# Minibinder design against a Bacillaceae DUF1801 domain-containing protein

Target sequence: MRLEAESPEEYVDKLPADWRRDQLLAVREKLLAHKAVKEEMEHGMLMYRIGMTRLFHVSVQKAYVSVYAGCIAKVDPEKKLLQDFSVGKSCIRIGRSIQLDETGLPQFIAAAVAKARRGEDVGC

Starting binder, the first incumbent: QSMENIDDLFKIMSNFDEYAEIFIDIVREILKEEDIPDDVREVLKEFLKALEEGDEDKVQNVLIEIYYDSKVQKFAIKKLKKLYNKYVNQ

Backbone model:
């Protein structure tokens, strides 16, 4: 779902008050816990970068909160961290019942941040 | 609206109703080519399906997949740009 917003604060304010907003806020908290991570709007989504390297995009969709993460296999090659999610090549789909702190998503985010801080490419 | 890069494609698709039919025609024409790399062909099939269904969430998914895959992005944008420019100059 694309929202017309000029800032991350406006994007969050425009979200429907349902479970997707709650999940988006939970993901946002995990990303912003990393001090090097900056949050901006890009292409109607929340975008998260370190320096000039874009690491994540996050958006609310009809059925999920989608976390786009470049090449997931580069960050989690053994597929150990994201077993609780429906996962595509670059997309982690967060459903209603997911408790993020009980998943590997915080660890996946930390691993992607660490790769970016080392100057490593996280895209395919 | 110009079509030079992936950022332009995001902006074009943000006006879905205006551009969807144009890109359906363009992607169908590209998919007739036999020498497209398999990974590019699969992404373009997903793009076409999302466009035909009018599923703007799926369109966004495909565009960000292209965004993060530099090899697919380079090939797909080159083809889309060529046909888009031909289409809008008629």
């Amino acid at each position: 779902m694309r929202l017309e917003a000029e800032s991350p604060e406006e994007y969050v304010d425009k979200l429907p008050a349902d479970w997707r907003r709650d999940q988006l806020l939970a993901v946002r908290e995990k990303l912003l816990a990393h001090k090097a991570v900056k949050e901006e709007m890009e292409h109607g989504m929340l975008m998260y970068r370190i320096g000039m390297t874009r690491l994540f995009h996050v958006s609310v969709q009809k059925a999920y909160v989608s976390v786009y993460a470049g090449c997931i296999a580069k960050v989690d090659p053994e597929k150990k961290l994201l077993q609780d999610f429906s996962v595509g090549k670059s997309c982690i789909r967060i459903g209603r019942s997911i408790q993020l702190d009980e998943t590997g998503l915080p660890q996946f985010i930390a691993a992607a941040v660490a790769k970016a801080r080392r100057g490593e490419d996280v895209g395919c | 609206q110009s079509m030079e890069n992936i950022d332009d494609l995001f902006k074009i698709m943000s006006n879905f109703d205006e551009y969807a039919e144009i890109f359906i025609d363009i992607v169908r024409e590209i998919l007739k080519e036999e020498d497209i790399p398999d990974d590019v062909r699969e992404v373009l099939k997903e793009f076409l399906k999302a466009l035909e269904e009018g599923d703007e969430d799926k369109v966004q998914n495909v565009l960000i997949e292209i965004y993060y895959d530099s090899k697919v992005q380079k090939f797909a944008i080159k083809k889309l740009k060529k046909l888009y420019n031909k289409y809008v100059n008629q």

All structures and outcomes here are computed predictions, not experimental measurements.

## 1. F10L, D57N, I64L

The predicted consequence of F10L, D57N and I64L for complex formation is a large loss. In the incumbent, binder F10 (helix 1) rests on target H43. On helix 4, binder D57 hydrogen-bonds to target M1, Q61 and K62, while binder I64 lies against target M45, H57 and Y68. The variant cannot be placed reliably, so no single edit can be blamed.

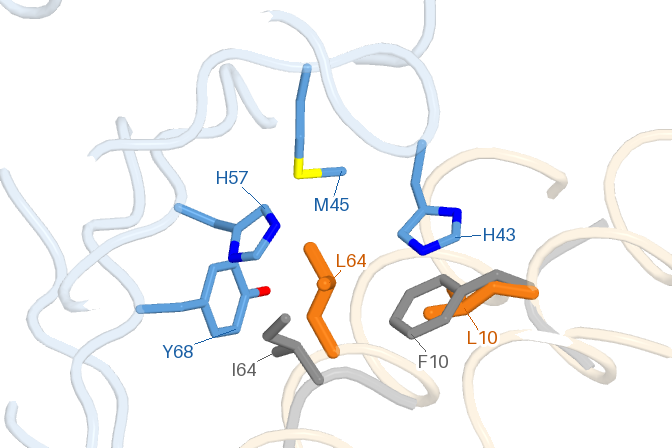
I64L and F10L with target H43, M45, H57 and Y68, with old side chains in gray, new ones in orange and target residues in blue. Here and below, any dashes link polar atoms that lie close in one sampled model; some don't hold up in repeat predictions, and the text doesn't count them.

## 2. F10S, Q60H, D69F

The F10S, Q60H, D69F variant is predicted to fall far short of the incumbent. The edits replace the ring against target H43, the amide bonded to target S59, and a loop carboxylate paired with target K89. No dependable pose emerges to show which change matters.

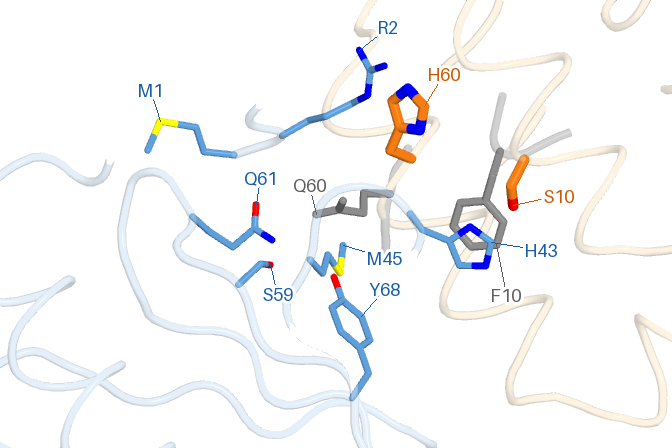
Q60H and F10S with target M1, R2, H43, M45, S59, Q61 and Y68.

## 3. D57E

The modelled interface with D57E is worse than the incumbent's. Glutamate still reaches the backbone of target M1 and K62, but the binder's backbone bond to target Q61 disappears. So do the bonds from binder Q60 to target S59 and from binder Y68 to target C124. The extra methylene may shift how helix 4 sits.

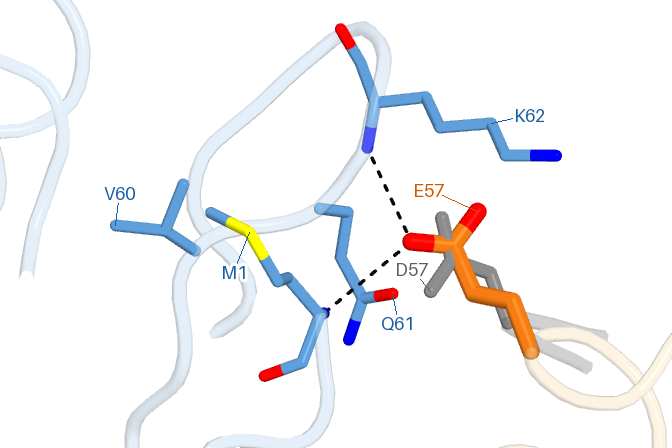
D57E with target M1, V60, Q61 and K62.

## 4. I64F, Y67T, Y68T

Under I64F, Y67T and Y68T, interaction with the target is expected to be strongly disfavored. In the incumbent, binder Y67 hydrogen-bonds to target R54, binder Y68 hydrogen-bonds to target H57, and both rings pack against the surface. Threonines probably cannot cover the same area, and position 64 gains bulk at the same time. The variant's placement is too uncertain to separate these effects.

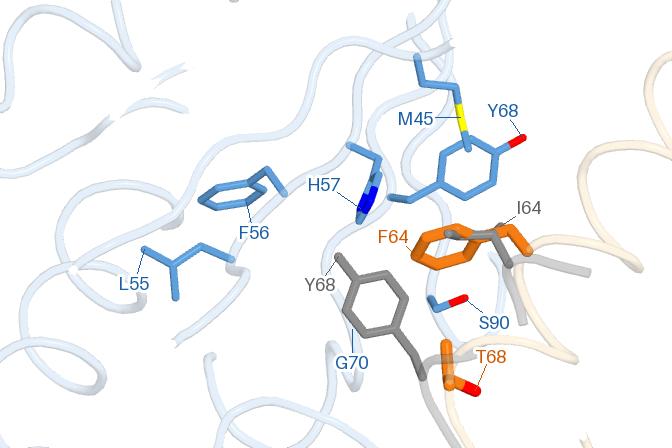
Y68T and I64F with target M45, L55, F56, H57, Y68, G70 and S90.

## 5. N61K, I64E, D69E

Adding N61K, I64E and D69E should make predicted binding much weaker. Binder N61 loses the amide that bonds to target Q61 and Y68, position 64 brings a charge to a largely nonpolar patch, and the acid facing target K89 lengthens. The first two are plausible liabilities, but there is no trustworthy pose to check.

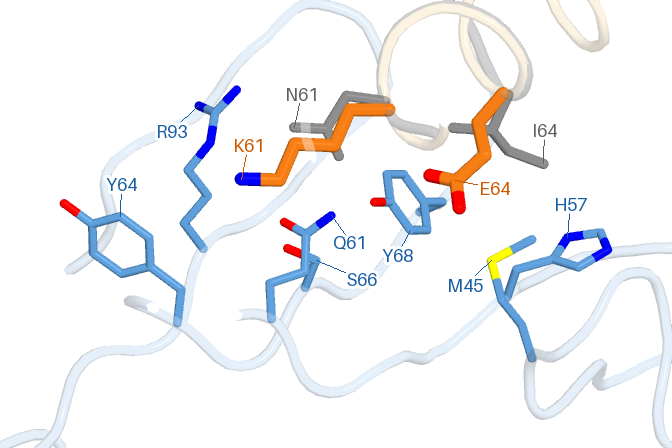
I64E and N61K, laid onto the earlier design's pose, with target M45, H57, Q61, Y64, S66, Y68 and R93.

## 6. S14T, I64Y, Y67E

For the binder carrying S14T, I64Y and Y67E, predicted association is heavily disfavored relative to the incumbent. Binder S14 only grazes target R2, whereas binder I64 and Y67 both lie against target H57. Disturbing that pair seems the likelier cause, although the variant has no settled position on the target.

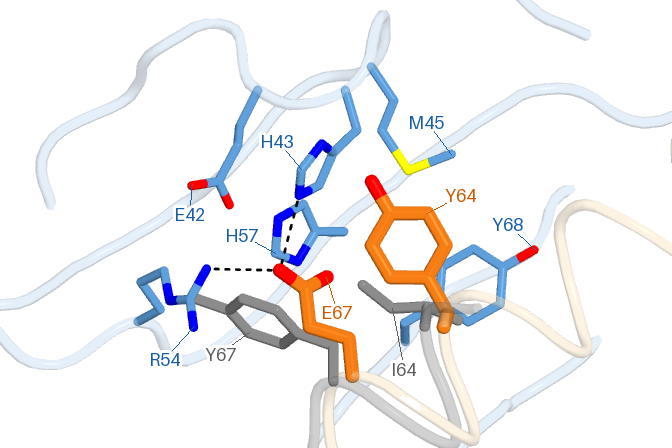
I64Y and Y67E with target E42, H43, M45, R54, H57 and Y68.

## 7. D7E, N61V, D69R

D7E, N61V and D69R bring a predicted loss in complex formation. Binder E7 trades contact with target H43 for a salt bridge to target R54, but also approaches the acidic target E42. Binder V61 still touches target Y68, without the side-chain hydrogen bonds of asparagine. Binder R69 turns the salt bridge with target K89 into a meeting of positive charges. Any of these could contribute.

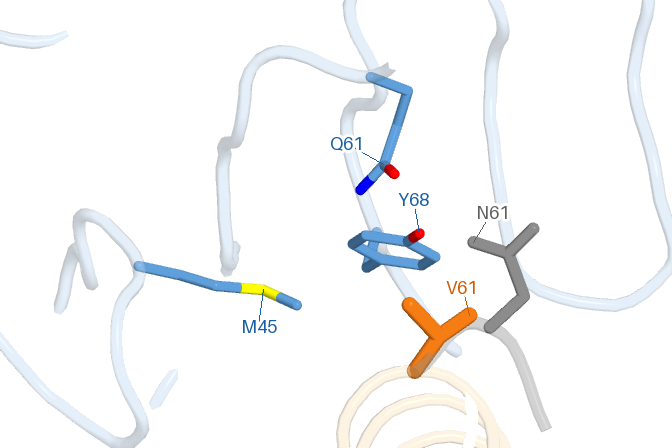
N61V with target M45, Q61 and Y68.

## 8. D57S

In modelled binding, D57S underperforms the incumbent. Serine merely brushes target M1 and R2, giving up aspartate's bonds to target M1, Q61 and K62. Binder Q60 also leaves target M45 and S59. Since glutamate fares worse too, this site appears to favor aspartate's particular combination of length and charge.

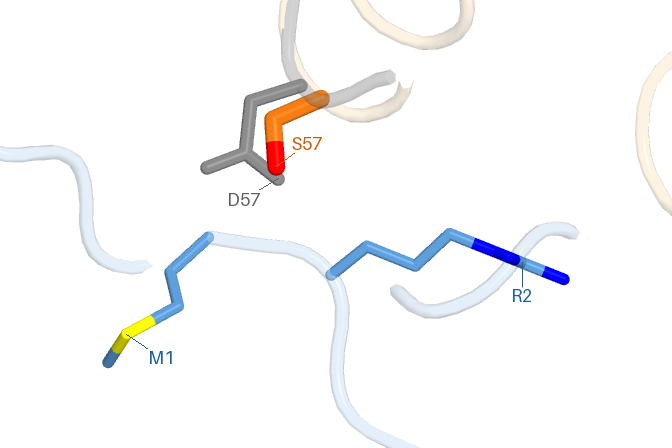
D57S with target M1 and R2, the old binder laid onto the new pose.

## 9. E65D

The predicted interface with E65D is better than the incumbent's. Binder E65, on helix 4, hardly reaches target K89, while the shorter aspartate hydrogen-bonds to target S90. Binder Q60 also gains a bond to target Y68. The shorter chain seems to hold the carboxylate at a useful distance from this target loop. This variant becomes the incumbent.

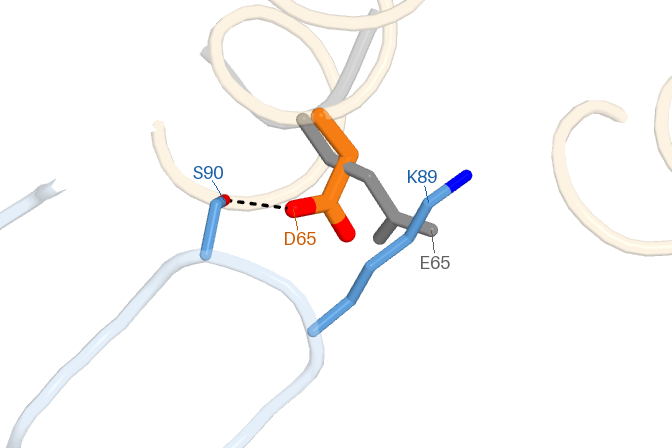
E65D with target K89 and S90.

## 10. F10H, N61D, I64M

Under F10H, N61D and I64M, the computed interaction is favored. Binder H10 turns from target H43 to hydrogen-bond with target R2. Binder D61 keeps the bonds to target Q61 and Y68, adds bonds to target Y64 and S66, and forms a salt bridge with target R93. A carboxylate suits this cluster of donors beside a positive charge. Flexible binder M64 covers target M45, H57 and Y68. The edits' separate shares are unknown, and all three enter the incumbent.

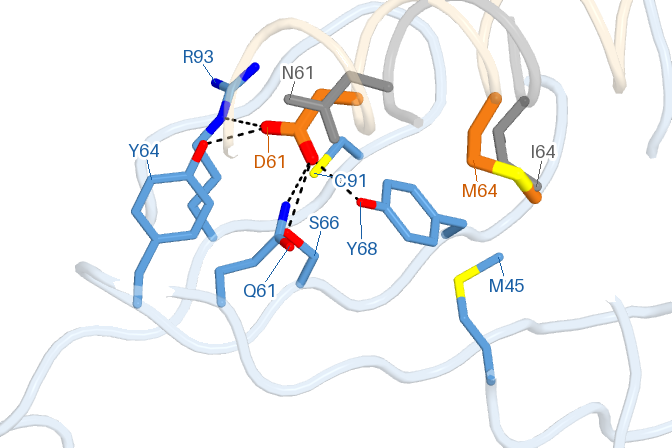
N61D and I64M with target M45, Q61, Y64, S66, Y68, C91 and R93.

## 11. D7L, K58Y, D69L

Adding D7L, K58Y and D69L is expected to weaken binding greatly. Binder L7 loses its hold on target H43. On helix 4, binder Y58 removes a positive charge near target R93 but scarcely touches that residue or target Y64. Binder L69 stays against target K89 and C124, without the salt bridge. Binder Y67 also loses its bonds to target E42 and R54, so the cost may be spread widely.

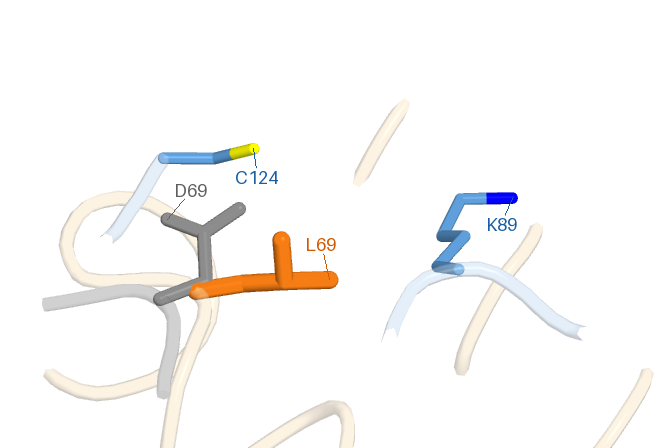
D69L with target K89 and C124.

## 12. D61S, D65W, D69E

For the binder carrying D61S, D65W and D69E, predicted association is about on par with the incumbent. Of aspartate's network, binder S61 keeps only the bond to target Y68. Binder W65 exchanges bonds to target S90 for packing on target K89, and binder E69 touches target C124 but no longer pairs with K89. New packing may compensate, but the contacts do not really explain the tie. The incumbent stays.

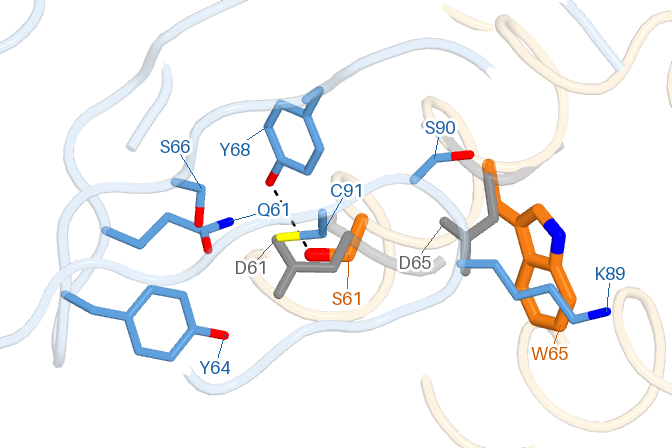
D61S and D65W with target Q61, Y64, S66, Y68, K89, S90 and C91.

## 13. K58G, L63I, D69S

K58G, L63I and D69S yield a predicted gain in complex formation. Binder G58 removes the lysine beside target R93, perhaps easing repulsion, although K58Y did so too in a much poorer variant. Binder position 63 makes no lasting contact before or after. Binder S69 keeps target C124 and gives up the K89 salt bridge. On helix 1, binder D7 gains a salt bridge to target R2 and binder H10 bonds to the backbone of target H43. No edit can be credited alone, and all three join the incumbent.

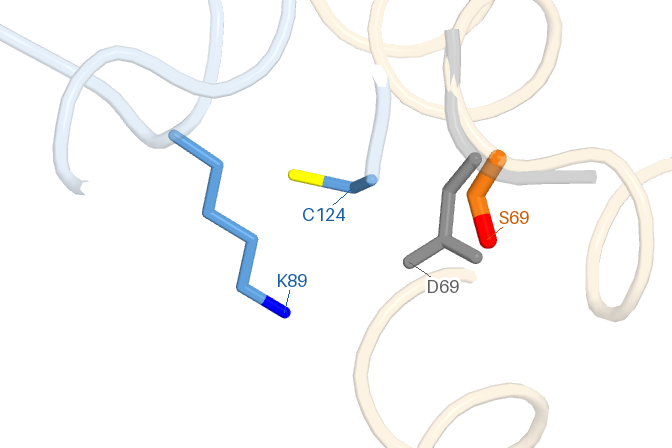
D69S with target K89 and C124.

## 14. K11W

The K11W variant is predicted to bind less well than the incumbent. Binder K11, on helix 1, lies against target R2 despite their like charges, whereas tryptophan finds no stable partner. Binder D7 and S14 also lose their contacts with R2, and binder H10 loses its bond to target H43. Disturbing this cluster apparently costs more than removing the repulsion saves.

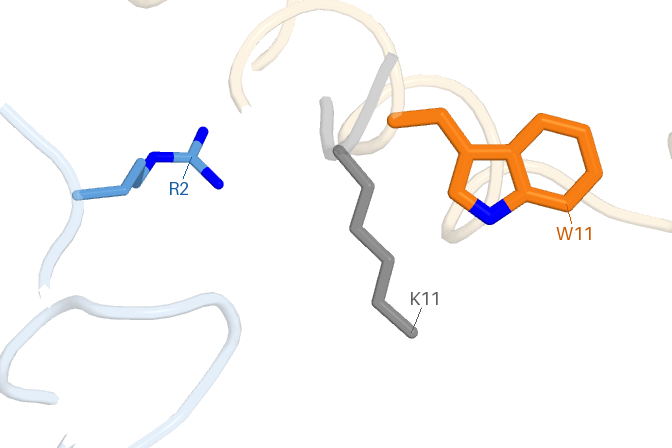
K11W with target R2.

## 15. D61E

The computed interface with D61E is far worse than the incumbent's. Glutamate retains the salt bridge to target R93 and contact with target C91, but loses all the hydrogen bonds to target Q61, Y64, S66 and Y68. Binder H10 also lets go of target R2 and H43. Charge alone is evidently insufficient. Since serine was tolerated alongside other edits, the trouble may be fitting a longer side chain here.

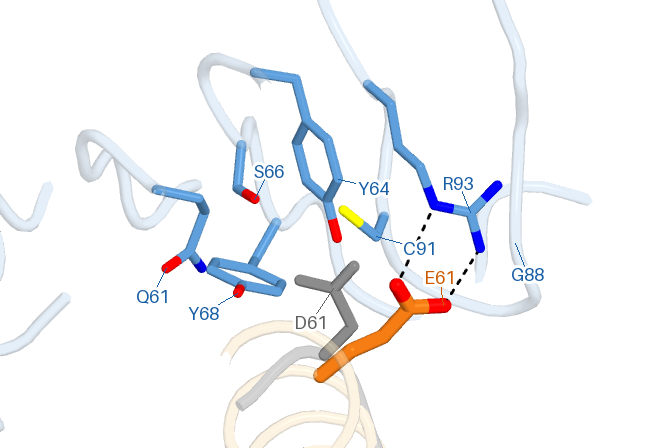
D61E with target Q61, Y64, S66, Y68, G88, C91 and R93.

## 16. D7E, E56R, D57M

Under D7E, E56R and D57M, the modelled interaction is strongly disfavored. Binder E7 keeps target H43 but loses the salt bridge to target R2. Reversing the charge at binder position 56 ends the pairing with target K62. Binder M57 still lies along target residues 61 to 64, but its side chain cannot replace aspartate's bonds to the backbone of K62 and A63. Packing seems a poor substitute for these polar contacts.

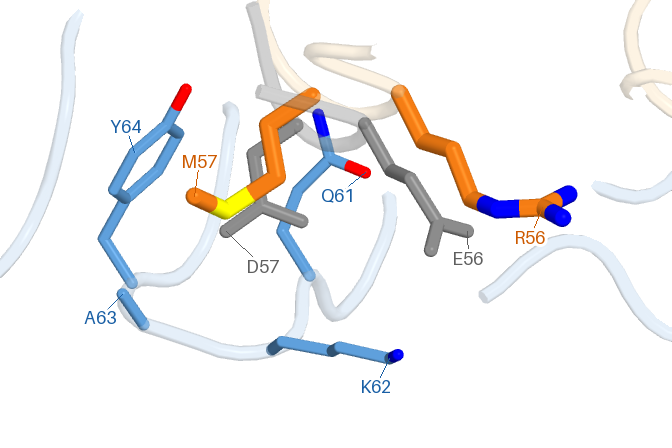
D57M and E56R with target Q61, K62, A63 and Y64.

## 17. D7E, D57H, M64I

Adding D7E, D57H and M64I should leave predicted binding far weaker. The edits alter the acid that holds target R2 and H43, the acid bonded to the backbone of target K62 and A63, and the methionine over target M45, H57 and Y68. No reliable pose results. Isoleucine served at position 64 in earlier incumbents, so D57H is a stronger suspect, though it is not isolated.

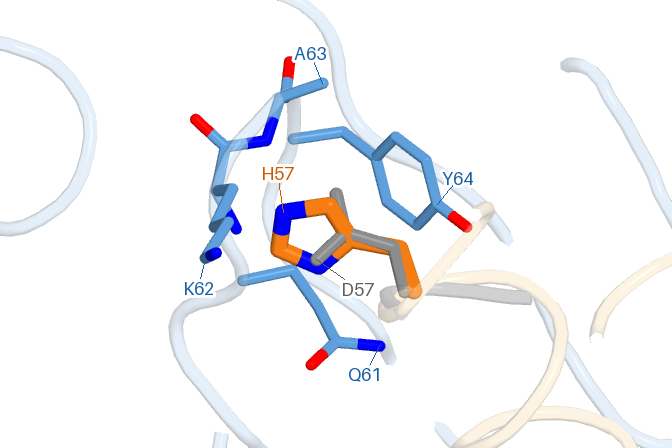
D57H, laid onto the earlier design's pose, with target Q61, K62, A63 and Y64.

## 18. Y68L

For the binder carrying Y68L, predicted association is disfavored relative to the incumbent. Binder Y68 hydrogen-bonds to target H57, packs against target Y68 and G70, and makes a backbone bond with target C124. Leucine only skims these residues, probably because it lacks the ring's reach and the hydroxyl. Binder H10 also loses its bonds to target R2 and H43.

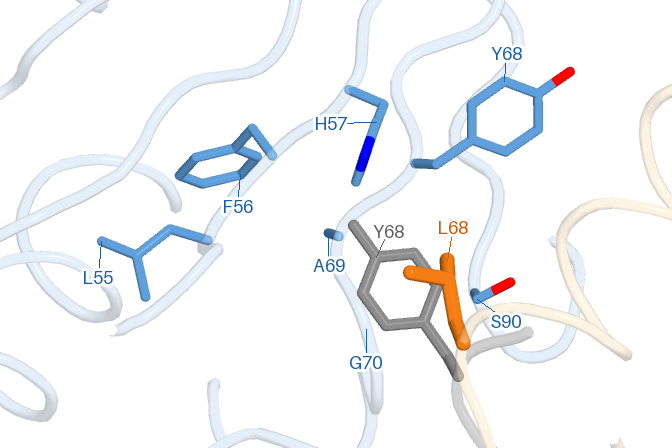
Y68L with target L55, F56, H57, Y68, A69, G70 and S90.

## The best design and what the target wants

The best design is variant 13, which is predicted to bind far better than the start. It carries F10H, K58G, N61D, L63I, I64M, E65D and D69S.

Final sequence: QSMENIDDLHKIMSNFDEYAEIFIDIVREILKEEDIPDDVREVLKEFLKALEEGDEDGVQDVIMDIYYSSKVQKFAIKKLKKLYNKYVNQ

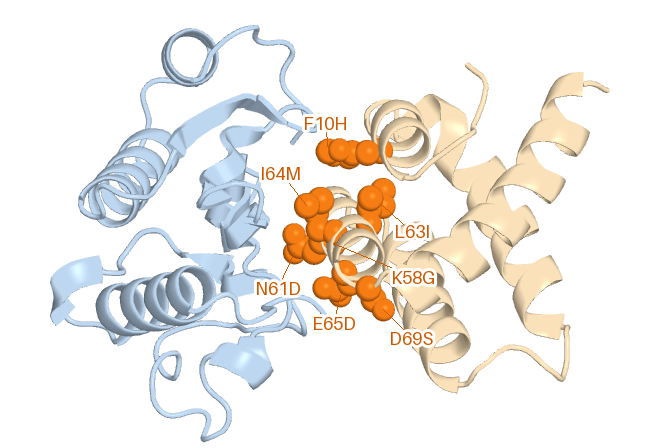
The whole final complex, with the target in pale blue, the binder in pale orange and side chains that differ from the start as orange spheres.

The predictions favor an interface carried by binder helix 4, with short acids at three positions. Binder D57 bonds to the backbone of target K62 and A63, binder D61 sits among target Q61, Y64, S66, Y68 and R93, and binder D65 bonds to target S90. Aspartate beats glutamate in a single edit at each, though a combined variant without D61 and D65 holds level. Binder E56 adds a salt bridge to target K62, and binder Q60 bonds to target M1, S59, Q61 and Y68.

Over target M45, H57 and Y68, the models favor methionine or isoleucine at binder position 64, followed by tyrosines at 67 and 68 that both pack and hydrogen-bond. On helix 1, they favor keeping binder D7, H10, K11 and S14 around target R2 and H43. Serine suffices at binder position 69, where the salt bridge to target K89 appears dispensable.

The predictions argue against lengthening the three aspartates on helix 4, or using serine at 57, tryptophan at 11 or leucine at 68. Aromatic or charged residues at 64 and positive charges facing target K62 or K89 also look unfavorable, although that evidence comes only from combined edits.